# An antibody Fv against ribonuclease VapC9

An arginine on a strand of ribonuclease VapC9 offered this site's most distinctive contact, pairing its backbone with that of the antibody's CDR-H3 loop. All structures and binding effects described here were computed, not measured in a laboratory.

Target sequence: MTYAILDTNFILSCIRKKIDFFNDIKMMGLKIIIPIQVLDEVRRLSMTAKGKFKDEARLALSLMEKNEFKRVDLYMKNVDNGIVKIAEDNRSYIVATLDREIKNKIKNRKLVIRGEKELEIV

Starting Fv: VH: EVQLVESGGGLVQPGGSLRLSCVASGLTFGIYANSWVRQAPGKGLEWVSAISGDGSSTYYSDSVKGRFTISRDSSMNTLYLQMDSLRVEDTAVYFCARHSPVLYDKYGILTIYIEYWGQGTLVTVSS VL: QSVVTQPPSVSAAPGQKVTISCSGGSFDSGSGFVSWYQQLPGTAPKLLIYDNDDRASGIPDRFSGSKSGTSATLDITGLQTGDEADYYCGTLDRTTGRWVFGGGTKLTVL

Folding the sequences together gives this model.
Amino acid sequence: MTYAILDTNFILSCIRKKIDFFNDIKMMGLKIIIPIQVLDEVRRLSMTAKGKFKDEARLALSLMEKNEFKRVDLYMKNVDNGIVKIAEDNRSYIVATLDREIKNKIKNRKLVIRGEKELEIV
Amino acid sequence: EVQLVESGGGLVQPGGSLRLSCVASGLTFGIYANSWVRQAPGKGLEWVSAISGDGSSTYYSDSVKGRFTISRDSSMNTLYLQMDSLRVEDTAVYFCARHSPVLYDKYGILTIYIEYWGQGTLVTVSS
Amino acid sequence: QSVVTQPPSVSAAPGQKVTISCSGGSFDSGSGFVSWYQQLPGTAPKLLIYDNDDRASGIPDRFSGSKSGTSATLDITGLQTGDEADYYCGTLDRTTGRWVFGGGTKLTVL
């Protein structure tokens, strides 16, 4: 079974659009990896962001507690560079990102949000 | 393309030394555990040695401990095996291996496997 | 160290099913993870199965893995002559941090 590795903006955008990405990714036959650095970023936002963004981060953490995924250490503070690096080294990983710069740097398949509520592998 | 290419094998007398090298292209050794695995003629796979993803820990089978030293050079993307005090029973094809990323489940239990293999280099220890 | 046991050989006719077992002290409890490797004659090993039951990229679904208690199995259905190879299970011994392979199983397709 293939892994999808998720970045922070993908997770938060799914929350904002009310996409159940844990269930939807599972239904695509994929397993989930969330980098430890992404988890740390969501935790930081849950404590320091304002208004709706704080609520989105808190909901993301709550969903993570209820769902199965694996964790990986990127060994980098720069999450974007870490994701590019692990994607280059693991060509079977599908990369769930909205970041155009990440998408342009990798050859892996990408998991994207299509329209308002759907996930698509491209 | 992903490749692991071993070199440094050859014929050596008992008590001699060899240094094996493995150069990676299309992937890196850094942050991943790396192993040497050997296979004597007509025999099964035998794990020899590993180095952890951060390079802080090294591991050896009892058959080679004290005689072999694993190391790597991240700047040259190269894994090494220094083999000293070689014995006839060390005769084998030596494979370079890169493990998967270390993944942790929600209980903190790690999973790891060997994802990429080189084609091997032959070491013959004979008088 | 822990000994990981496999049958030394198995055989079956084309189109049939074989099961290759893997067991030993390194699998105690069932919390560990097993991977399986195929070595075709004269070649390097390659990954078939990881995390007990996940197929590596490009591996057909007639190869499947499972783990129950202290043992793991590799099932191969629809046997083809190209499946003749040596098969190895592998696992990490968590108490020592050392990798361990099973002794290997030679598959013959008759």

Numbering runs sequentially along each chain. Antibody residues are marked VH or VL, and unmarked residues belong to the target. That arginine, Arg71, lay between Lys70 and Val72, while CDR-H1 reached a helix bearing Asp89 and VL met the N-terminus. Each candidate was built on the baseline, the best design so far, and compared with it.

## The heavy-chain loops along the strand and helix

As a result of VH S56R + V102A, predicted affinity increased. VH position 56, in CDR-H2, had no steady contact before or after, and VH position 102, in CDR-H3, only grazed Arg71 and Val72 either way. Elsewhere, VH Asp54 gained packing against Tyr75, and VH Pro101 against Ile86. The loops may have settled differently, but neither substitution could be credited alone. Both entered the baseline.

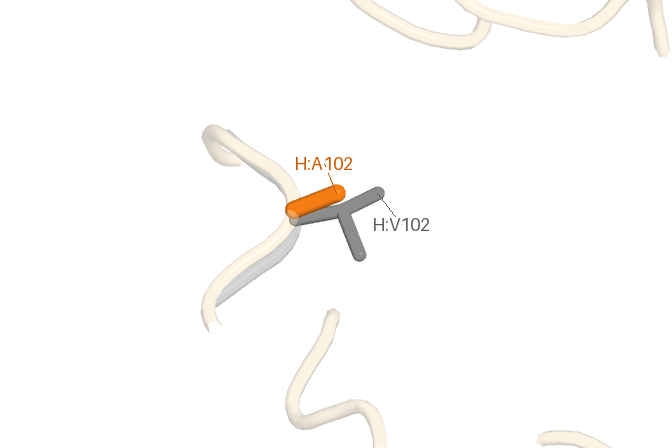
VH V102A has no target residue near enough to draw; close-ups show old side chains in gray, new ones in orange and target residues in blue. Each close-up shows one of several predicted models, with close polar atoms joined by dashes; a bond that most other predictions lack is treated as absent in the text.

Introducing VH Y32K + D105N sharply decreased predicted affinity. In CDR-H1, VH Tyr32 had hydrogen-bonded to Asp89 and Asn90 and packed against Asp89. Lysine bonded to Asn90 and the Asp89 backbone but lost the packing. VH position 105 stayed marginal, while packing lapsed between VH Thr28 and Lys85, VH Pro101 and Tyr93, and VH Lys106 and Glu68. Losing the ring was a plausible cause, though untested alone. The pair was discarded.

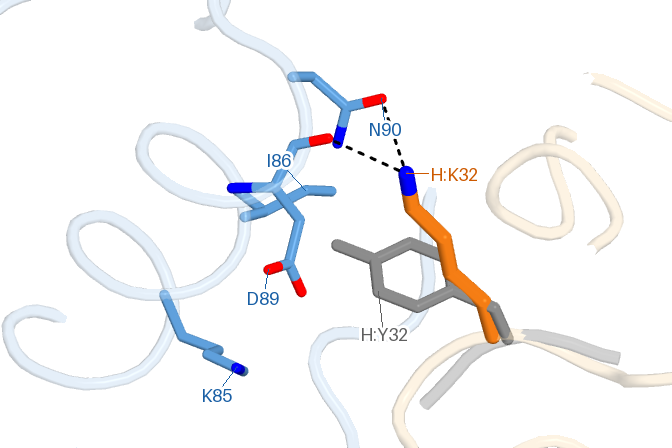
VH Y32K is shown with target Lys85, Ile86, Asp89 and Asn90.

Variant VH I31Y was predicted to be affinity-enhancing. Isoleucine at this CDR-H1 position had packed only against Tyr75, whereas tyrosine also reached Met76 and Lys85. Its broad ring probably buried more surface between the target's loop and helix, since aromatic faces pack well against methionine and the hydrocarbon stem of lysine. The substitution was carried forward.

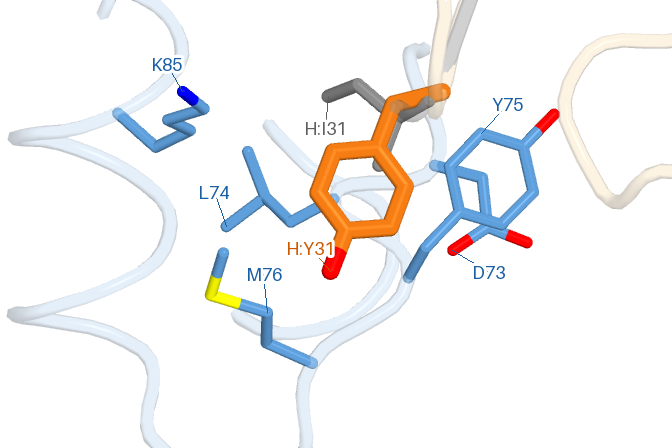
VH I31Y is shown with target Asp73, Leu74, Tyr75, Met76 and Lys85.

The binder with VH P101M + VL D51I was expected to bind far less avidly than the baseline. VH Pro101 had rested against Asn90 and Tyr93; methionine kept Tyr93 and exchanged Asn90 for Val72 and Ile86. In CDR-L2, VL Asp51 had brushed Tyr3 and Lys31, and isoleucine brushed only Tyr3. VH Asp105 also lost a backbone hydrogen bond to Arg71. Proline's rigidity may have mattered more than added hydrophobic contact, although the VL change could also have contributed. Neither was kept.

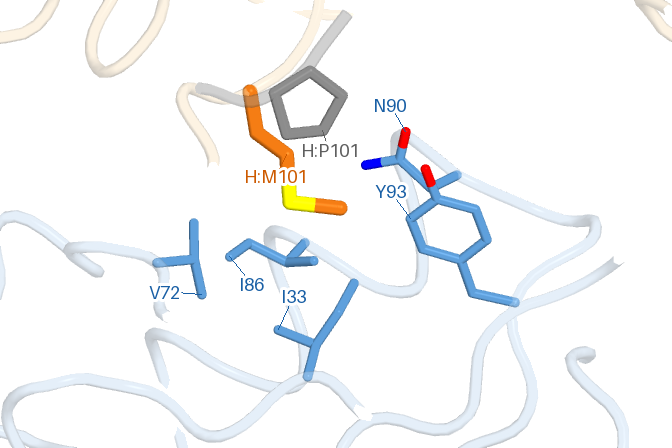
VH P101M is shown with target Ile33, Val72, Ile86, Asn90 and Tyr93.

## CDR-H3 beside Glu68 and Arg71

Following VH K106R, the modelled complex showed essentially unchanged binding. Lysine had only skimmed Glu65 and Arg71 in this baseline, while arginine packed against Glu68 and formed a salt bridge with it. Such bridges often yield little when water competes for both charges, which may explain the result. Lysine stayed.

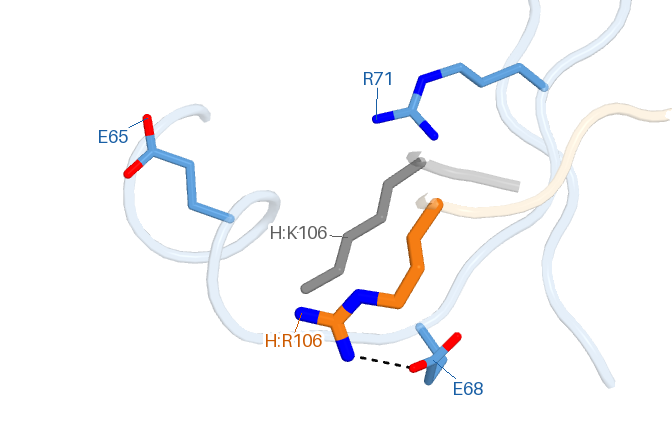
VH K106R is shown with target Glu65, Glu68 and Arg71.

Relative to the baseline, VH Y104K + VL R94Q made the predicted interaction stronger. VH position 104 kept its backbone-to-backbone hydrogen bond with Arg71, which evidently did not require an aromatic side chain. VL position 94, in CDR-L3, had no steady contact in either form, and VH Asp105 lost its backbone bond to Arg71. The contacts did not explain the gain. Both substitutions joined the baseline.

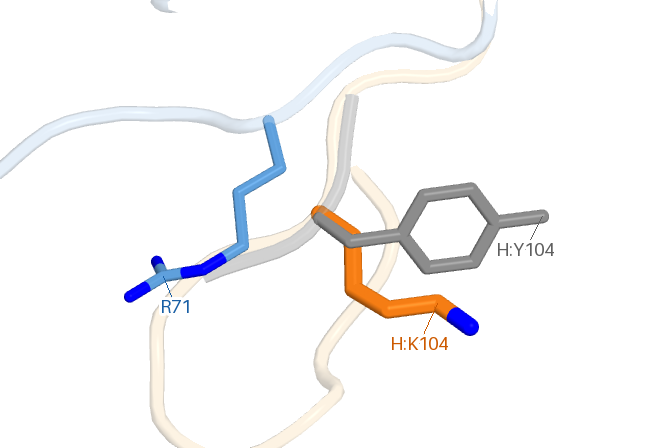
VH Y104K is shown with target Arg71.

As a result of VH K104P + T111N, predicted affinity fell steeply, and the complex could not be modelled with confidence. VH Lys104 had supplied the backbone pairing with Arg71, and VH Thr111 a hydrogen bond to Lys70. Proline lacks an amide hydrogen and restricts backbone geometry, so it may have disrupted that pairing, but its effect was not separated from the asparagine's. The baseline stood.

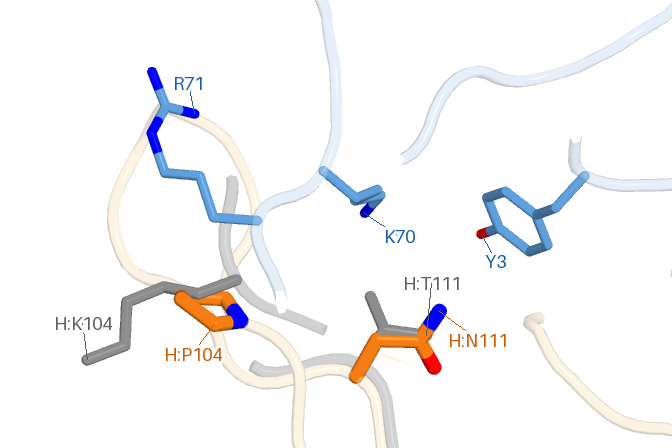
VH K104P + T111N is laid onto the baseline's pose, with target Tyr3, Lys70 and Arg71.

## The light chain at the N-terminus

Introducing VL D54E left predicted affinity about the same. Both acids at this CDR-L2 position packed against Met1, hydrogen-bonded to its backbone and formed a salt bridge with Lys31. The site apparently accommodated an extra methylene without benefiting from it. Aspartate was retained.

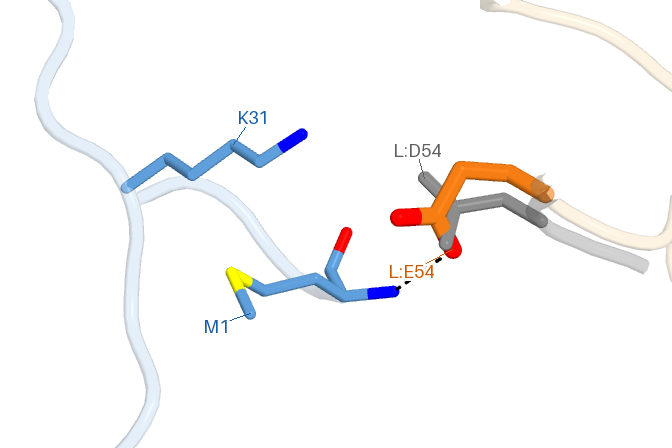
VL D54E is shown with target Met1 and Lys31.

## The rim and center of the CDR-H3 contact

Variant VH G108N + E115Q was predicted to be affinity-preserving. VH Gly108 had made no steady contact, whereas asparagine hydrogen-bonded to Arg71. VH Asp105 gained packing on Lys70 and regained its backbone bond to Arg71, while VH position 115 still only grazed Asn90. The new hydrogen bonds perhaps merely replaced bonds to water, and the pair was not adopted.

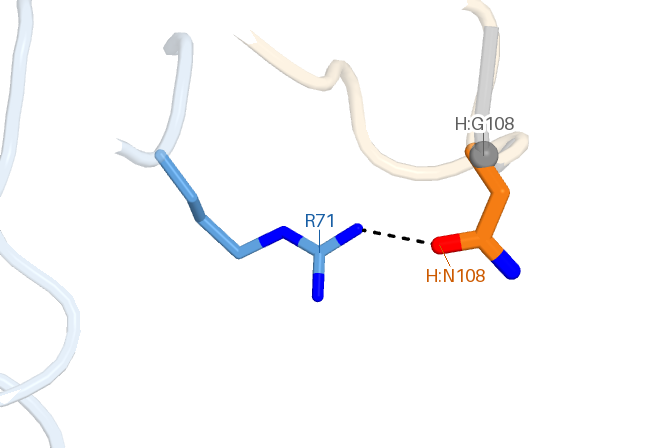
VH G108N is shown with target Arg71.

The binder with VH K106R, now made on the newer baseline, was expected to bind about as avidly as that baseline. Here lysine already formed a salt bridge with Glu68. Arginine kept it and added a hydrogen bond to the Glu65 backbone. Either cation seemed adequate, and lysine remained.

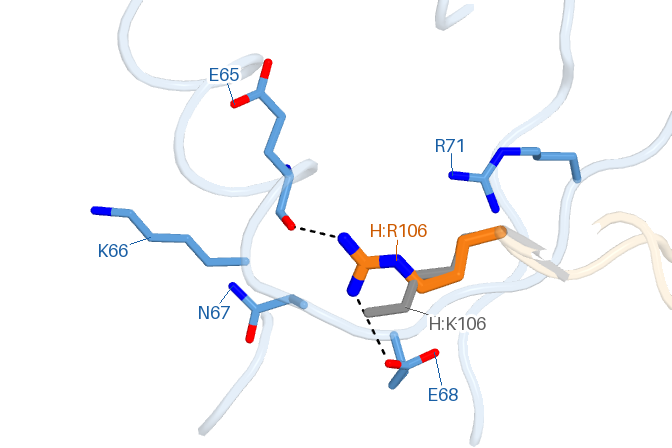
VH K106R is shown with target Glu65, Lys66, Asn67, Glu68 and Arg71.

Following VH L103R + E115R, the modelled complex showed severely impaired binding, with no reliable arrangement of the partners. VH Leu103 had nestled against Tyr3, Ile33, Lys70 and Val72, whereas VH Glu115 had scarcely reached Asn90. Forcing a positive charge into a largely nonpolar patch beside a lysine seemed the likelier cause, though this candidate could not separate the two arginines. Both were dropped.

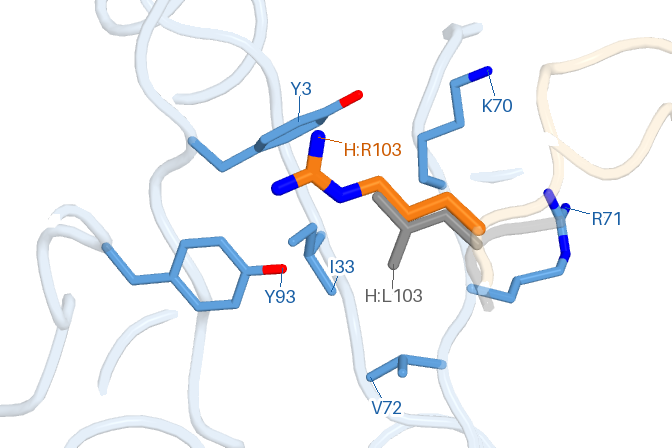
VH L103R is laid onto the baseline's pose, with target Tyr3, Ile33, Lys70, Arg71, Val72 and Tyr93.

Relative to the baseline, VH L103Q made the predicted interaction far weaker. Glutamine still packed against Ile33 and Lys70 but lost Tyr3 and Val72. VH Thr111 lost its hydrogen bond to Lys70, and a new salt bridge from VL Asp51 to that lysine did not compensate. This lone substitution suggested that the patch needed a nonpolar partner, as even an uncharged amide of similar size fared poorly. Leucine was kept.

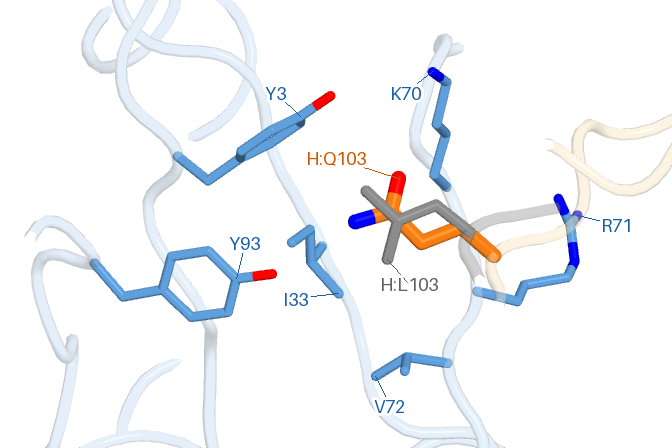
VH L103Q is shown with target Tyr3, Ile33, Lys70, Arg71, Val72 and Tyr93.

## Polar positions around the periphery

As a result of VH E115Q alone, predicted affinity held roughly steady. Acid and amide each made only glancing contact with Asn90, so the negative charge apparently contributed little. The baseline was unchanged.

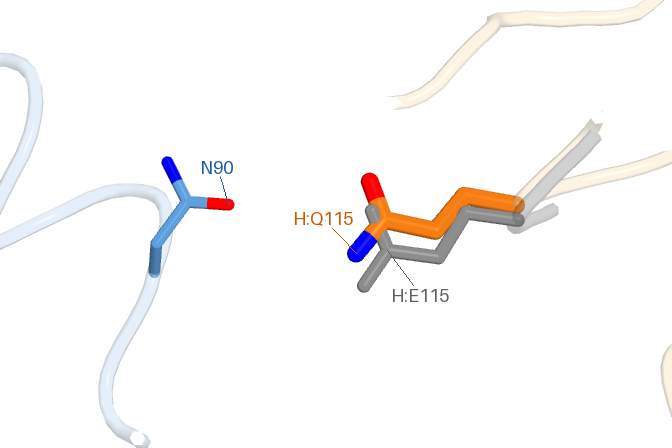
VH E115Q is shown with target Asn90.

Introducing VH K106R + G108N left predicted affinity essentially unchanged. Arginine kept the Glu68 salt bridge, packed against that residue and bonded to the Glu65 backbone. Asparagine again bonded to Arg71, and VH Asp105 gained its contacts with Lys70 and Arg71. Even combined, these mostly polar additions brought no evident benefit, and neither substitution was retained.

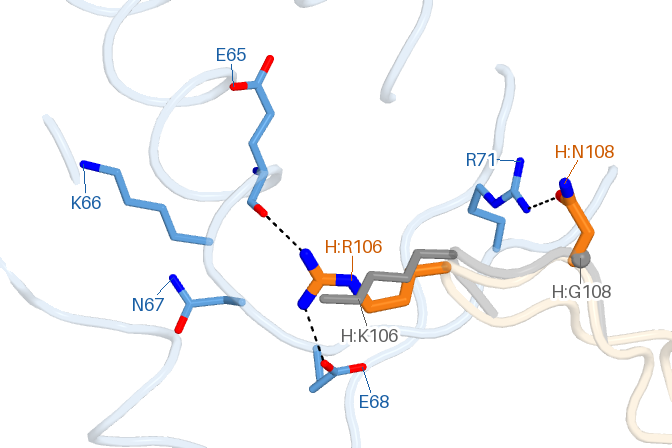
VH K106R + G108N is shown with target Glu65, Lys66, Asn67, Glu68 and Arg71.

Variant VH D54S + K106R was classed as affinity-preserving in the predictions. In CDR-H2, serine packed against Tyr75 as aspartate had, suggesting that this contact needed no charge. Arginine again kept the Glu68 bridge and reached the Glu65 backbone. The baseline stayed in place.

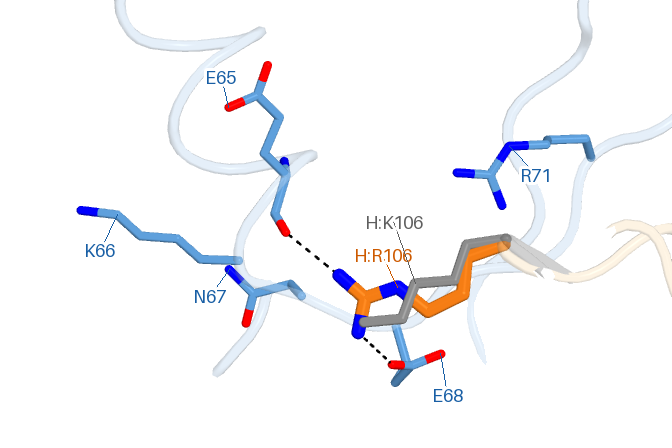
VH K106R is shown with target Glu65, Lys66, Asn67, Glu68 and Arg71.

## The interface as a whole

The best design carried VH I31Y + S56R + V102A + Y104K together with VL R94Q. It was predicted to bind far better than the starting Fv, through a confidently modelled interface.

Final Fv: VH: EVQLVESGGGLVQPGGSLRLSCVASGLTFGYYANSWVRQAPGKGLEWVSAISGDGRSTYYSDSVKGRFTISRDSSMNTLYLQMDSLRVEDTAVYFCARHSPALKDKYGILTIYIEYWGQGTLVTVSS VL: QSVVTQPPSVSAAPGQKVTISCSGGSFDSGSGFVSWYQQLPGTAPKLLIYDNDDRASGIPDRFSGSKSGTSATLDITGLQTGDEADYYCGTLDQTTGRWVFGGGTKLTVL

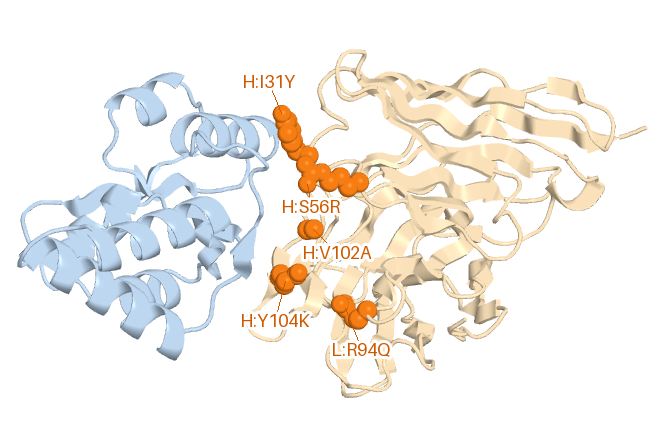
The final complex is shown with the target in pale blue, the binder in pale orange and side chains that differ from the start as orange spheres.

The predictions favored a nonpolar leucine at VH 103, against Tyr3, Ile33, Lys70 and Val72, and a broad aromatic ring at VH 31, spanning Tyr75, Met76 and Lys85. These had the clearest support, from single substitutions. Paired substitutions more tentatively favored tyrosine at VH 32 for Asp89 and Asn90, proline at VH 101, a backbone at VH 104 able to pair with Arg71, and threonine at VH 111 beside Lys70.

At the edges, either lysine or arginine at VH 106 served Glu68, and either acid at VL 54 served Met1 and Lys31, while extra polar contacts earned no predicted gain. The predictions argued most directly against a polar side chain at VH 103 and, less certainly, against proline at VH 104 or giving up the rings of VH Tyr32 and VH Pro101.